Scientist: The target is acyl-coenzyme A thioesterase 13 from Mesangiospermae.
Target sequence: MGKTEFESVKRHLEKKKRDSESESTVDDEEELPRAFLEHLILRGLRLHLIQPGRVLFSMNIPPRLLNSGNYLHGGAITTLVDLIGAVAIPAAGFPWDSGVSLEINVSCLDAAYAHEEIEIDARVLRVGKTIATVSVEFRKKKTGQIFAQGRHTKYLPSTIASKL
Starting binder: GTQRITDTAERRFKSDGKDRTATVVQIVDIDDDGNTTVIEVATVTDADGNVLNLLRVINDAPAHLSKDAFRMYAFVIEIAIRAV

Here is the predicted structure of the unmutated complex.
């Protein structure tokens, strides 16, 4: 991946983090701020590596993302598969506006607990004319144990397809 | 055998100044060994009932991960809403 593509991905991620940390507008959403899910997830997510078609993040699991059993919520894992899948495609040199999610599959293999450092490793499996597929591997950083695996299938808008 | 729990959730919201509805049907299947599969299908419709988006989410977990860990339709609604 070229320097320009790297900076584009980094800038986009920094914008999403800034937006999640800013006060939401209240005029359109009296009960919940717009994009509250991204706000909930992006705090604490760290980018380690960008390569063509691959992005590697880490997170120290914060208590706010735990389920009632006190381990990382399956909904948080699902949301990470969604959000990180949206980054891996541009990392392969395609335009932002990465299409629409059609299907997300997650296999939860084991629990991960608060304050554990985890790695979230996303790789493009394929970018076709209309469909892109990304895999996401969740590992405990200390041991390398894979505790969840995700697959994210996206429908590509014509803007992304023109880049092919 | 198996146990099946079915539930629905709905949220009204505005997008581009237009009224929209997100509906999720959640099916939780628990096999004889306690392994859980959660299937959630989110549909976003406009005021006339036209389908604007459809998202399917499938999650699998082994028995030692509690089924309560997978009541996730609020998250799926948020993903589906963001997509429109």
């Amino acid at each position: 991946m070229g320097k320009t593509e790297f900076e584009s991905v980094k800038r986009h991620l920094e914008k999403k983090k800034r937006d999640s940390e800013s006060e939401s507008t209240v005029d359109d959403e009296e009960e919940l701020p717009r994009a509250f899910l991204e706000h909930l997830i992006l705090r604490g997510l760290r980018l380690h590596l960008i390569q063509p078609g691959r992005v590697l993040f880490s997170m120290n699991i914060p208590p706010r993302l735990l389920n009632s059993g006190n381990y990382l919520h399956g909904g948080a894992i699902t949301t990470l598969v969604d959000l990180i899948g949206a980054v891996a495609i541009p990392a392969a040199g395609f335009p932002w506006d990465s299409g629409v999610s059609l299907e997300i599959n997650v296999s939860c293999l084991d629990a991960a607990y608060a304050h554990e450092e985890i790695e979230i490793d996303a790789r493009v499996l394929r970018v076709g004319k209309t469909i892109a597929t990304v895999s996401v591997e969740f590992r405990k950083k200390k041991t390398g144990q894979i505790f969840a695996q995700g697959r994210h299938t996206k429908y590509l808008p014509s803007t992304i397809a023109s880049k092919l | 055998g198996t146990q099946r729990i079915t539930d629905t959730a709905e949220r009204r919201f505005k997008s581009d100044g237009k009224d929209r509805t997100a509906t999720v049907v959640q099916i939780v299947d628990i096999d004889d060994d306690g392994n859980t599969t959660v299937i959630e299908v989110a549909t976003v419709t406009d005021a006339d009932g036209n389908v604007l988006n459809l998202l399917r989410v499938i999650n699998d977990a082994p028995a030692h991960l509690s089924k309560d860990a997978f009541r996730m339709y609020a998250f799926v609604i948020e993903i589906a809403i963001r997509a429109v």
Nothing here comes from a laboratory: the structures are predicted, and each verdict reflects how a prediction model rates the modelled interface.
The first variant has two edits in the binder, proline in place of Asn59 on its fourth strand and tryptophan in place of Phe75 on its helix. How does it fare?

Colleague: It is strongly disfavored by the calculation, so the start remains the best design so far. Asn59 hydrogen-bonds to the target's Thr78 and rests against Val106, while Phe75 sits against Leu37, His73 and Gly75. The variant gets no reliable placement on the target. Proline fits poorly in a paired strand, which may be the reason, but the two edits came together and neither can be blamed alone.

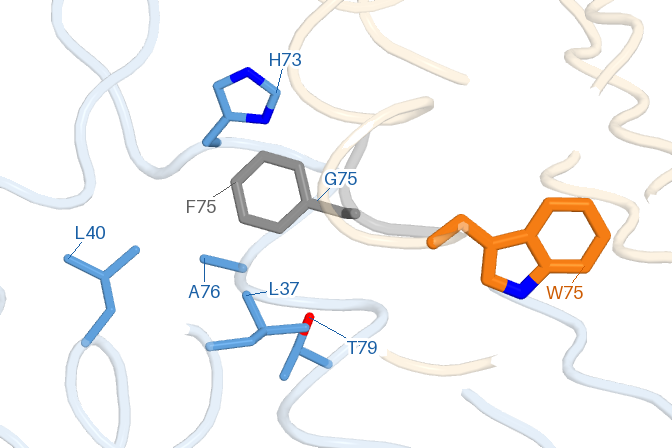
Tryptophan in place of Phe75, with the variant laid onto the earlier design's pose, near target residues Leu37, His73 and Gly75; the old side chain is gray, the new one orange and the target's residues blue. Here and below, any dashes link polar atoms that lie close in one sampled model; the text follows the consensus of the predictions, so the two can differ.

Scientist: Next, glutamate in place of Leu54 on the fourth strand, with alanine in place of Ile79 on the helix?

Colleague: The modelled interface deteriorates badly, and the variant is dropped. Leu54 only grazes the target's Ser101 and Leu102, but Ile79 is in firm contact with Asp82 and Ile104. Alanine is much smaller, so lost contact at 79 is a plausible cause. The added charge at 54 could matter too, and this pair can't separate them.

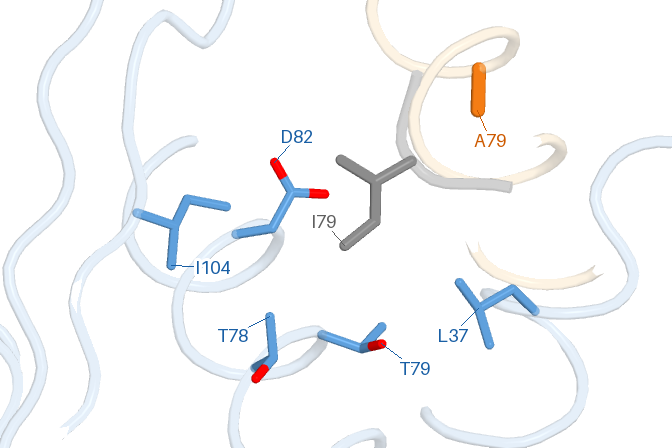
Alanine in place of Ile79, with the variant laid onto the earlier design's pose, near target residues Asp82 and Ile104.

Scientist: And arginine in place of Ile58, in the middle of that strand?

Colleague: It underperforms in silico by a wide margin, and the best design so far stands. Ile58 pairs through its backbone with the target's Ile104 and Val106, and its side chain lies on Asn105. No dependable pose survives the edit. Perhaps a long, charged side chain is hard to fit where a compact, greasy one sat.

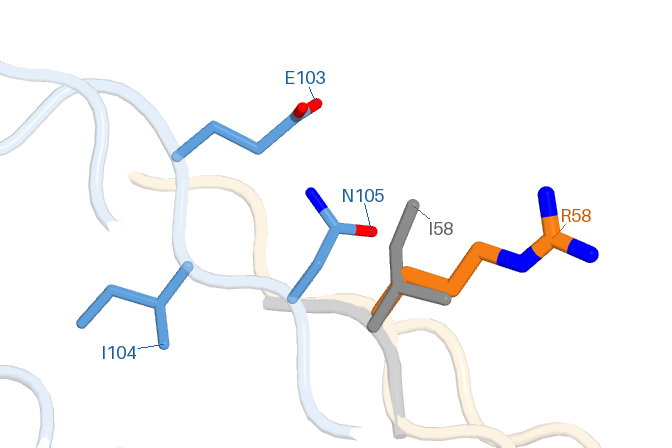
Arginine in place of Ile58, with the variant laid onto the earlier design's pose, near target residues Glu103, Ile104 and Asn105.

Scientist: What about glutamine in place of Ala83, near the end of the helix?

Colleague: That is strongly disfavored by the calculation, and the edit isn't kept. Ala83 has only a marginal contact with the target's Val100, and the model can't place the variant with any confidence. So slight a contact doesn't explain so large a drop.

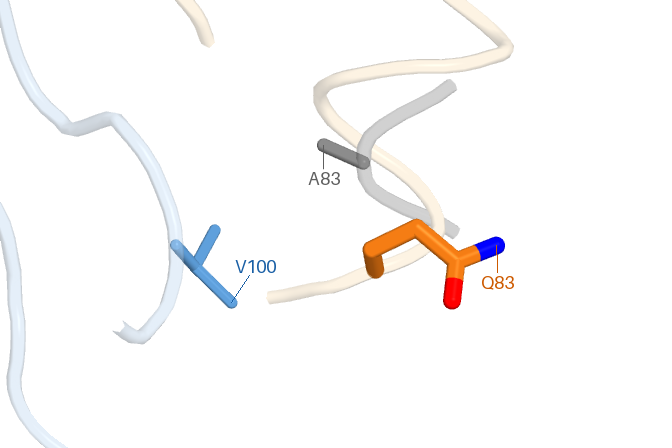
Glutamine in place of Ala83, with the variant laid onto the earlier design's pose, near target residue Val100.

Scientist: Then valine in place of Leu55, on the fourth strand?

Colleague: The modelled interface again deteriorates sharply, and the edit is rejected. Leu55 covers the target's Ser101 and Leu102. Valine is also greasy but smaller, so it probably fills that spot less well. With the binding pose now uncertain, its actual contacts can't be read.

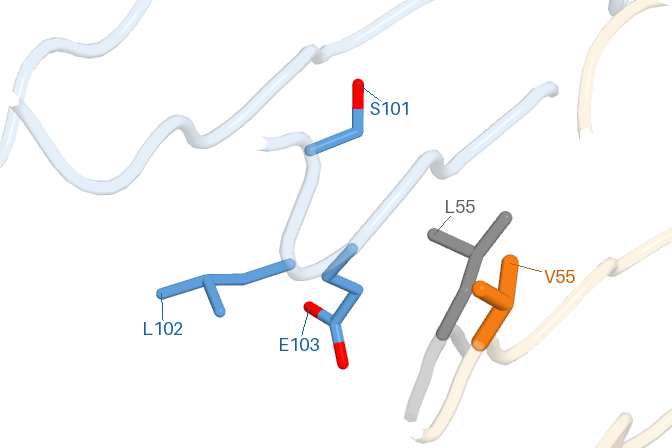
Valine in place of Leu55, with the variant laid onto the earlier design's pose, near target residues Ser101, Leu102 and Glu103.

Scientist: Suppose proline replaces Ile58 and threonine replaces Ser66, in the loop after the strand?

Colleague: The pair does far worse in silico than the best design so far, which is unchanged. Ile58 makes backbone hydrogen bonds with the target's Ile104 and Val106, and the backbone of Ser66 makes one to Tyr71. Proline can't fully keep up strand pairing, so it is the likelier culprit, though threonine's share is unknown.

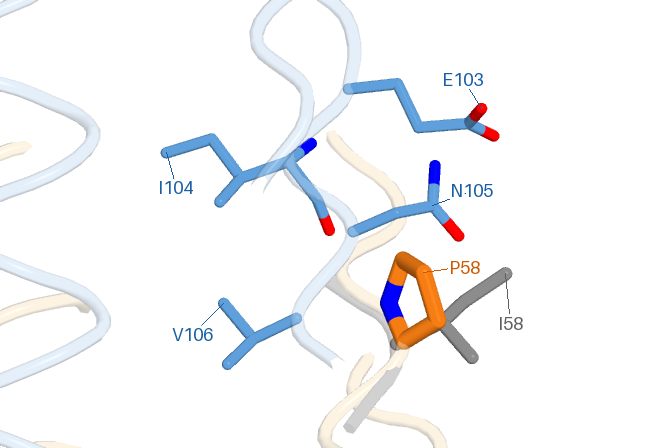
Proline in place of Ile58, with the variant laid onto the earlier design's pose, near target residues Ile104, Asn105 and Val106.

Scientist: Now methionine in place of Glu78, on the helix?

Colleague: It is heavily disfavored by the calculation and goes no further. Glu78 lies against the target's Phe36 and Leu37. Methionine might be expected to suit such greasy neighbors, yet the model finds no convincing pose. The contacts don't explain this one.

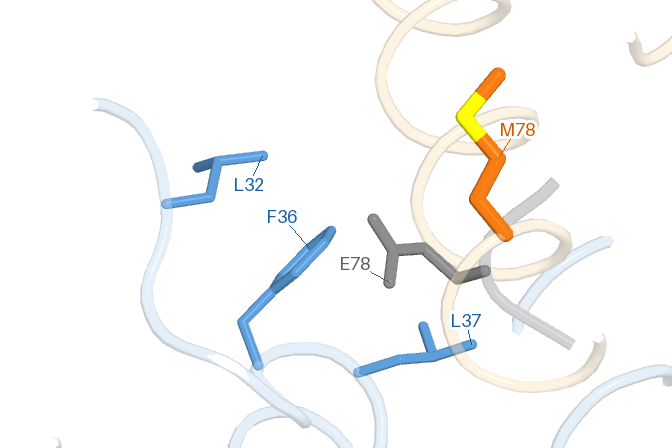
Methionine in place of Glu78, with the variant laid onto the earlier design's pose, near target residues Phe36 and Leu37.

Scientist: Proline in place of Leu54 together with tryptophan in place of Val57, both on the fourth strand?

Colleague: The modelled interface suffers a large loss, and neither edit is carried forward. Leu54 is at the fringe of the contact, near the target's Ser101 and Leu102, while Val57 sits on Ile104. Tryptophan is far bulkier than valine and proline disturbs strands, so either could be responsible.

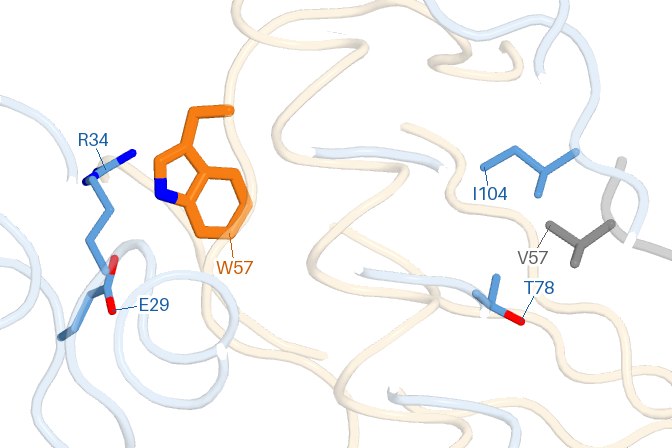
Tryptophan in place of Val57, with the variant laid onto the earlier design's pose, near target residues Arg34, Thr78 and Ile104.

Scientist: How about phenylalanine in place of Lys14, on the first strand, with valine in place of Ile79?

Colleague: This variant falls far short in silico, leaving the best design so far as it was. Lys14 hardly meets the target, just brushing Arg34, whereas Ile79 touches Asp82 and Ile104. Valine is only slightly smaller than isoleucine, so the size of the drop is hard to pin on it. The pair leaves the cause open.

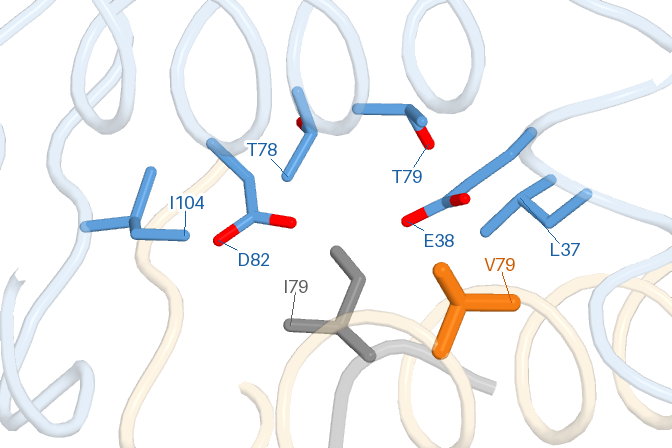
Valine in place of Ile79, with the variant laid onto the earlier design's pose, near target residues Leu37, Asp82 and Ile104.

Scientist: And tryptophan in place of Phe75 with leucine in place of Ile79?

Colleague: The calculation rates it about level with the best design so far, which is kept. Trp75 holds on to the target's Leu37 and Gly75 and exchanges His73 for Leu40 and Ala76. Leu79 keeps Asp82 and reaches Leu37 in place of Ile104. Large, greasy side chains at both positions seem able to share this surface in more than one way. Tryptophan at 75 is therefore not ruled out by the first variant, where it came with a proline.

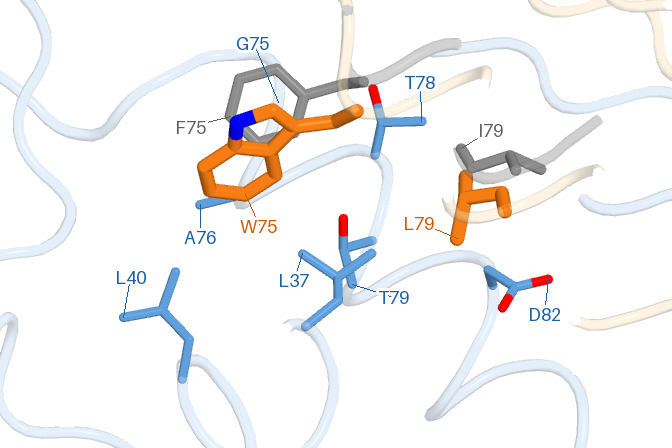
Tryptophan in place of Phe75 and leucine in place of Ile79, near target residues Leu37, Leu40, Gly75, Ala76 and Asp82.

Scientist: What does phenylalanine in place of Lys14 do by itself?

Colleague: Alone, it is strongly disfavored by the calculation, and lysine stays. It could thus account for the earlier loss when paired with valine at 79, which leaves that valine unjudged. Lys14's faint contact with the target's Arg34 gives no clear reason. An effect within the binder itself is possible, but the contacts can't show it.

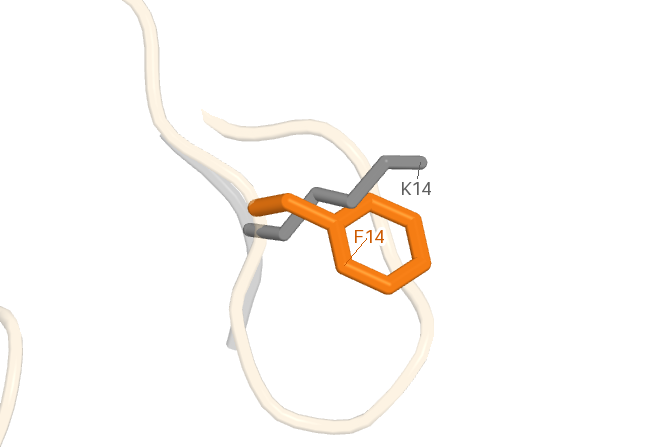
Phenylalanine in place of Lys14, with the variant laid onto the earlier design's pose; no target residue is close enough to be drawn.

Scientist: Next, glutamine in place of Met72, on the helix?

Colleague: The modelled interface improves, and this variant becomes the best design so far. Met72 touches the target's Gly74; Gln72 touches both Gly74 and Gly75. The binder's Asp68, in the nearby loop, also gains contact with His73 and Gly74, and its side chain hydrogen-bonds to the backbone of Gly74. A polar side chain may simply suit this glycine-rich patch, which offers little for a greasy one to grip.

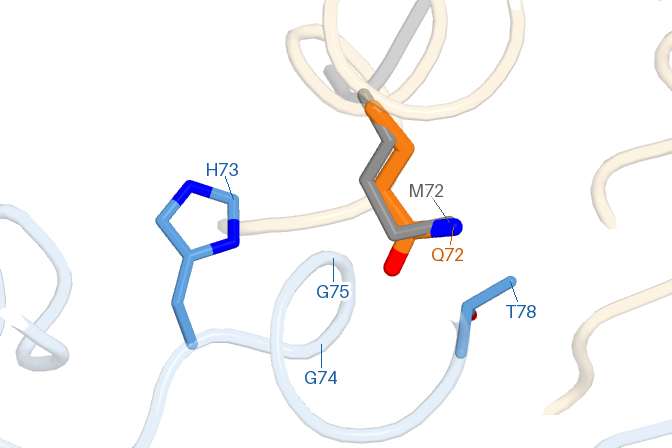
Glutamine in place of Met72, with the old binder laid onto the new pose, near target residues His73, Gly74 and Gly75.

Scientist: With Gln72 in place, what of glutamine for Ala61, at the end of the fourth strand?

Colleague: It greatly underperforms the best design so far in silico, so Ala61 stays. Ala61 makes only a glancing contact with the target's Cys108, and Gln61 makes no steady one. The binder also shifts, and Asp68 loses its contacts with His73 and Gly74. Perhaps the larger side chain doesn't fit there without moving the binder.

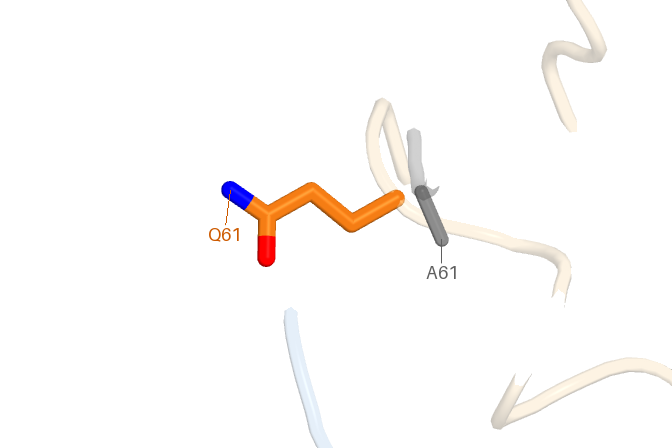
Glutamine in place of Ala61, with the old binder laid onto the new pose; no target residue is close enough to be drawn.

Scientist: Phenylalanine in place of Leu65, in the loop?

Colleague: That is disfavored by a wide margin, and leucine is retained. Leu65 nestles among the target's Tyr71, Cys108, Asp110 and Ala111. Phenylalanine is greasy too, but bulkier and rigid, so it may be too large for the site. The prediction no longer gives a trustworthy pose.

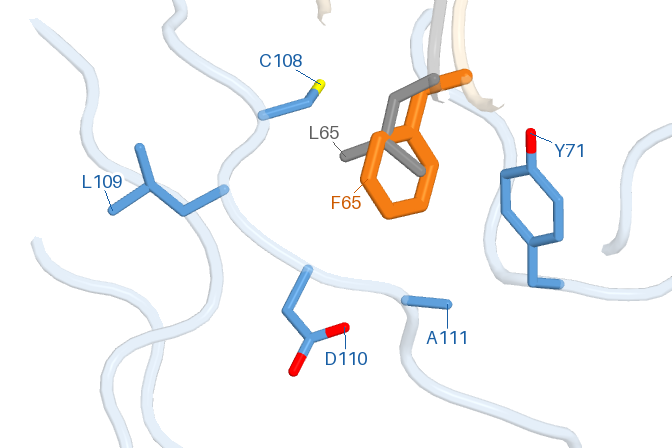
Phenylalanine in place of Leu65, near target residues Tyr71, Cys108, Asp110 and Ala111.

Scientist: Now arginine in place of Asp60, on the fourth strand, with glutamine in place of Ala83?

Colleague: The pair outperforms the best design so far in silico and replaces it. Position 60 keeps its backbone pairing with the target's Val106 and Cys108, and Arg60 adds a hydrogen bond to Asn105. Ala83 had no steady contact; Gln83 rests on Val100 and Ser101, and its side chain hydrogen-bonds to the backbone of Ser101. Leu65 also gains Leu109. Longer polar side chains probably reach partners the shorter ones missed. Gln83 alone did badly on the starting design, but here it comes with Arg60 and follows Gln72, so the credit can't be divided.

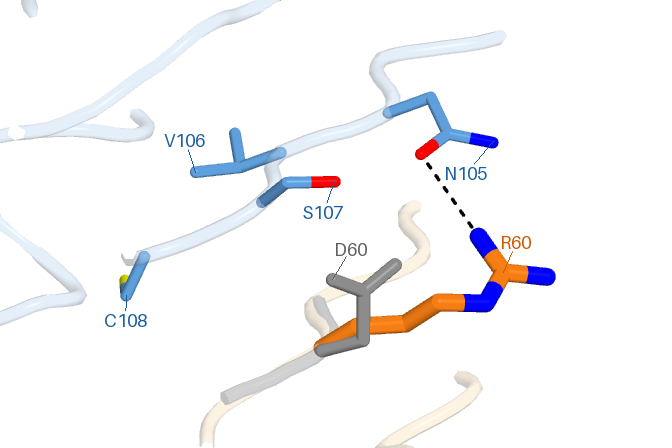
Arginine in place of Asp60, near target residues Asn105, Val106, Ser107 and Cys108.

Scientist: And histidine in place of Glu78?

Colleague: The calculation sees practically no difference, so glutamate stays. Both side chains lie against the target's Leu37. That contact evidently doesn't depend on glutamate's negative charge, though this doesn't explain why methionine fared so badly in the starting design.

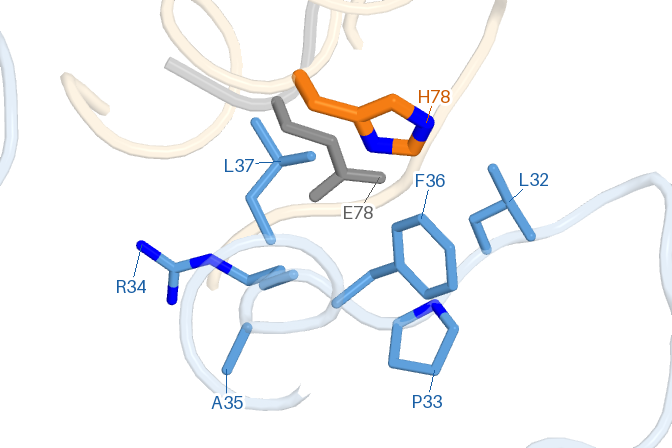
Histidine in place of Glu78, near target residues Phe36 and Leu37.

Scientist: Which design is the overall best, then?

Colleague: The one with Arg60, Gln72 and Gln83, which the calculation favors strongly over the start.
Final design: GTQRITDTAERRFKSDGKDRTATVVQIVDIDDDGNTTVIEVATVTDADGNVLNLLRVINRAPAHLSKDAFRQYAFVIEIAIRQV

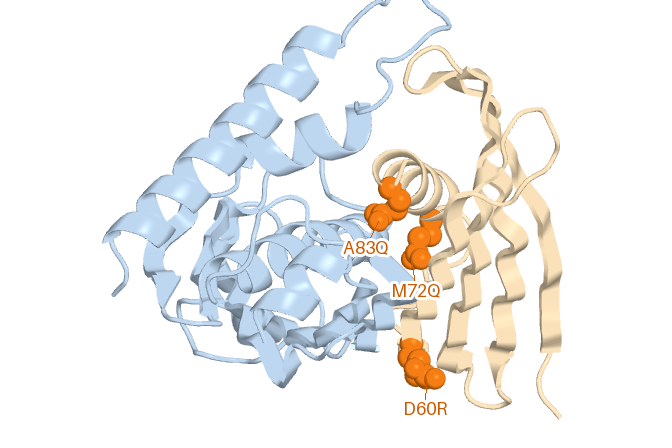
The whole final complex, with the target in pale blue, the binder in pale orange and the side chains that differ from the start as orange spheres.

Scientist: What does this target want from a binder?

Colleague: The predictions favor a strand, binder residues 55 to 60, paired along the target's 101 to 108. It needs leucine at 55 and a greasy, uncharged residue at 58; valine and arginine, respectively, are disfavored there. Proline fared badly in this strand each time, though always alongside another edit. Arg56 forms a salt bridge with the target's Glu103, and Asn59 a hydrogen bond with Thr78; both look worth keeping, though Arg56 was never varied.

In the loop, position 65 calls for leucine rather than phenylalanine, and Asp68 is useful beside the target's His73 and Gly74. On the helix, 75 and 79 want large, greasy side chains: phenylalanine with isoleucine, or tryptophan with leucine. Alanine at 79 looks risky, though it was tried only with a second edit. Glutamine suits 72, next to the target's glycines, and glutamate or histidine serves at 78.

Arginine at 60 and glutamine at 83 are favored as a pair, after Gln72; glutamine at 83 is not a safe edit by itself in the starting design. Finally, avoid replacing Ala61 with glutamine or Lys14 with phenylalanine: residues that scarcely meet the target can still matter to the prediction.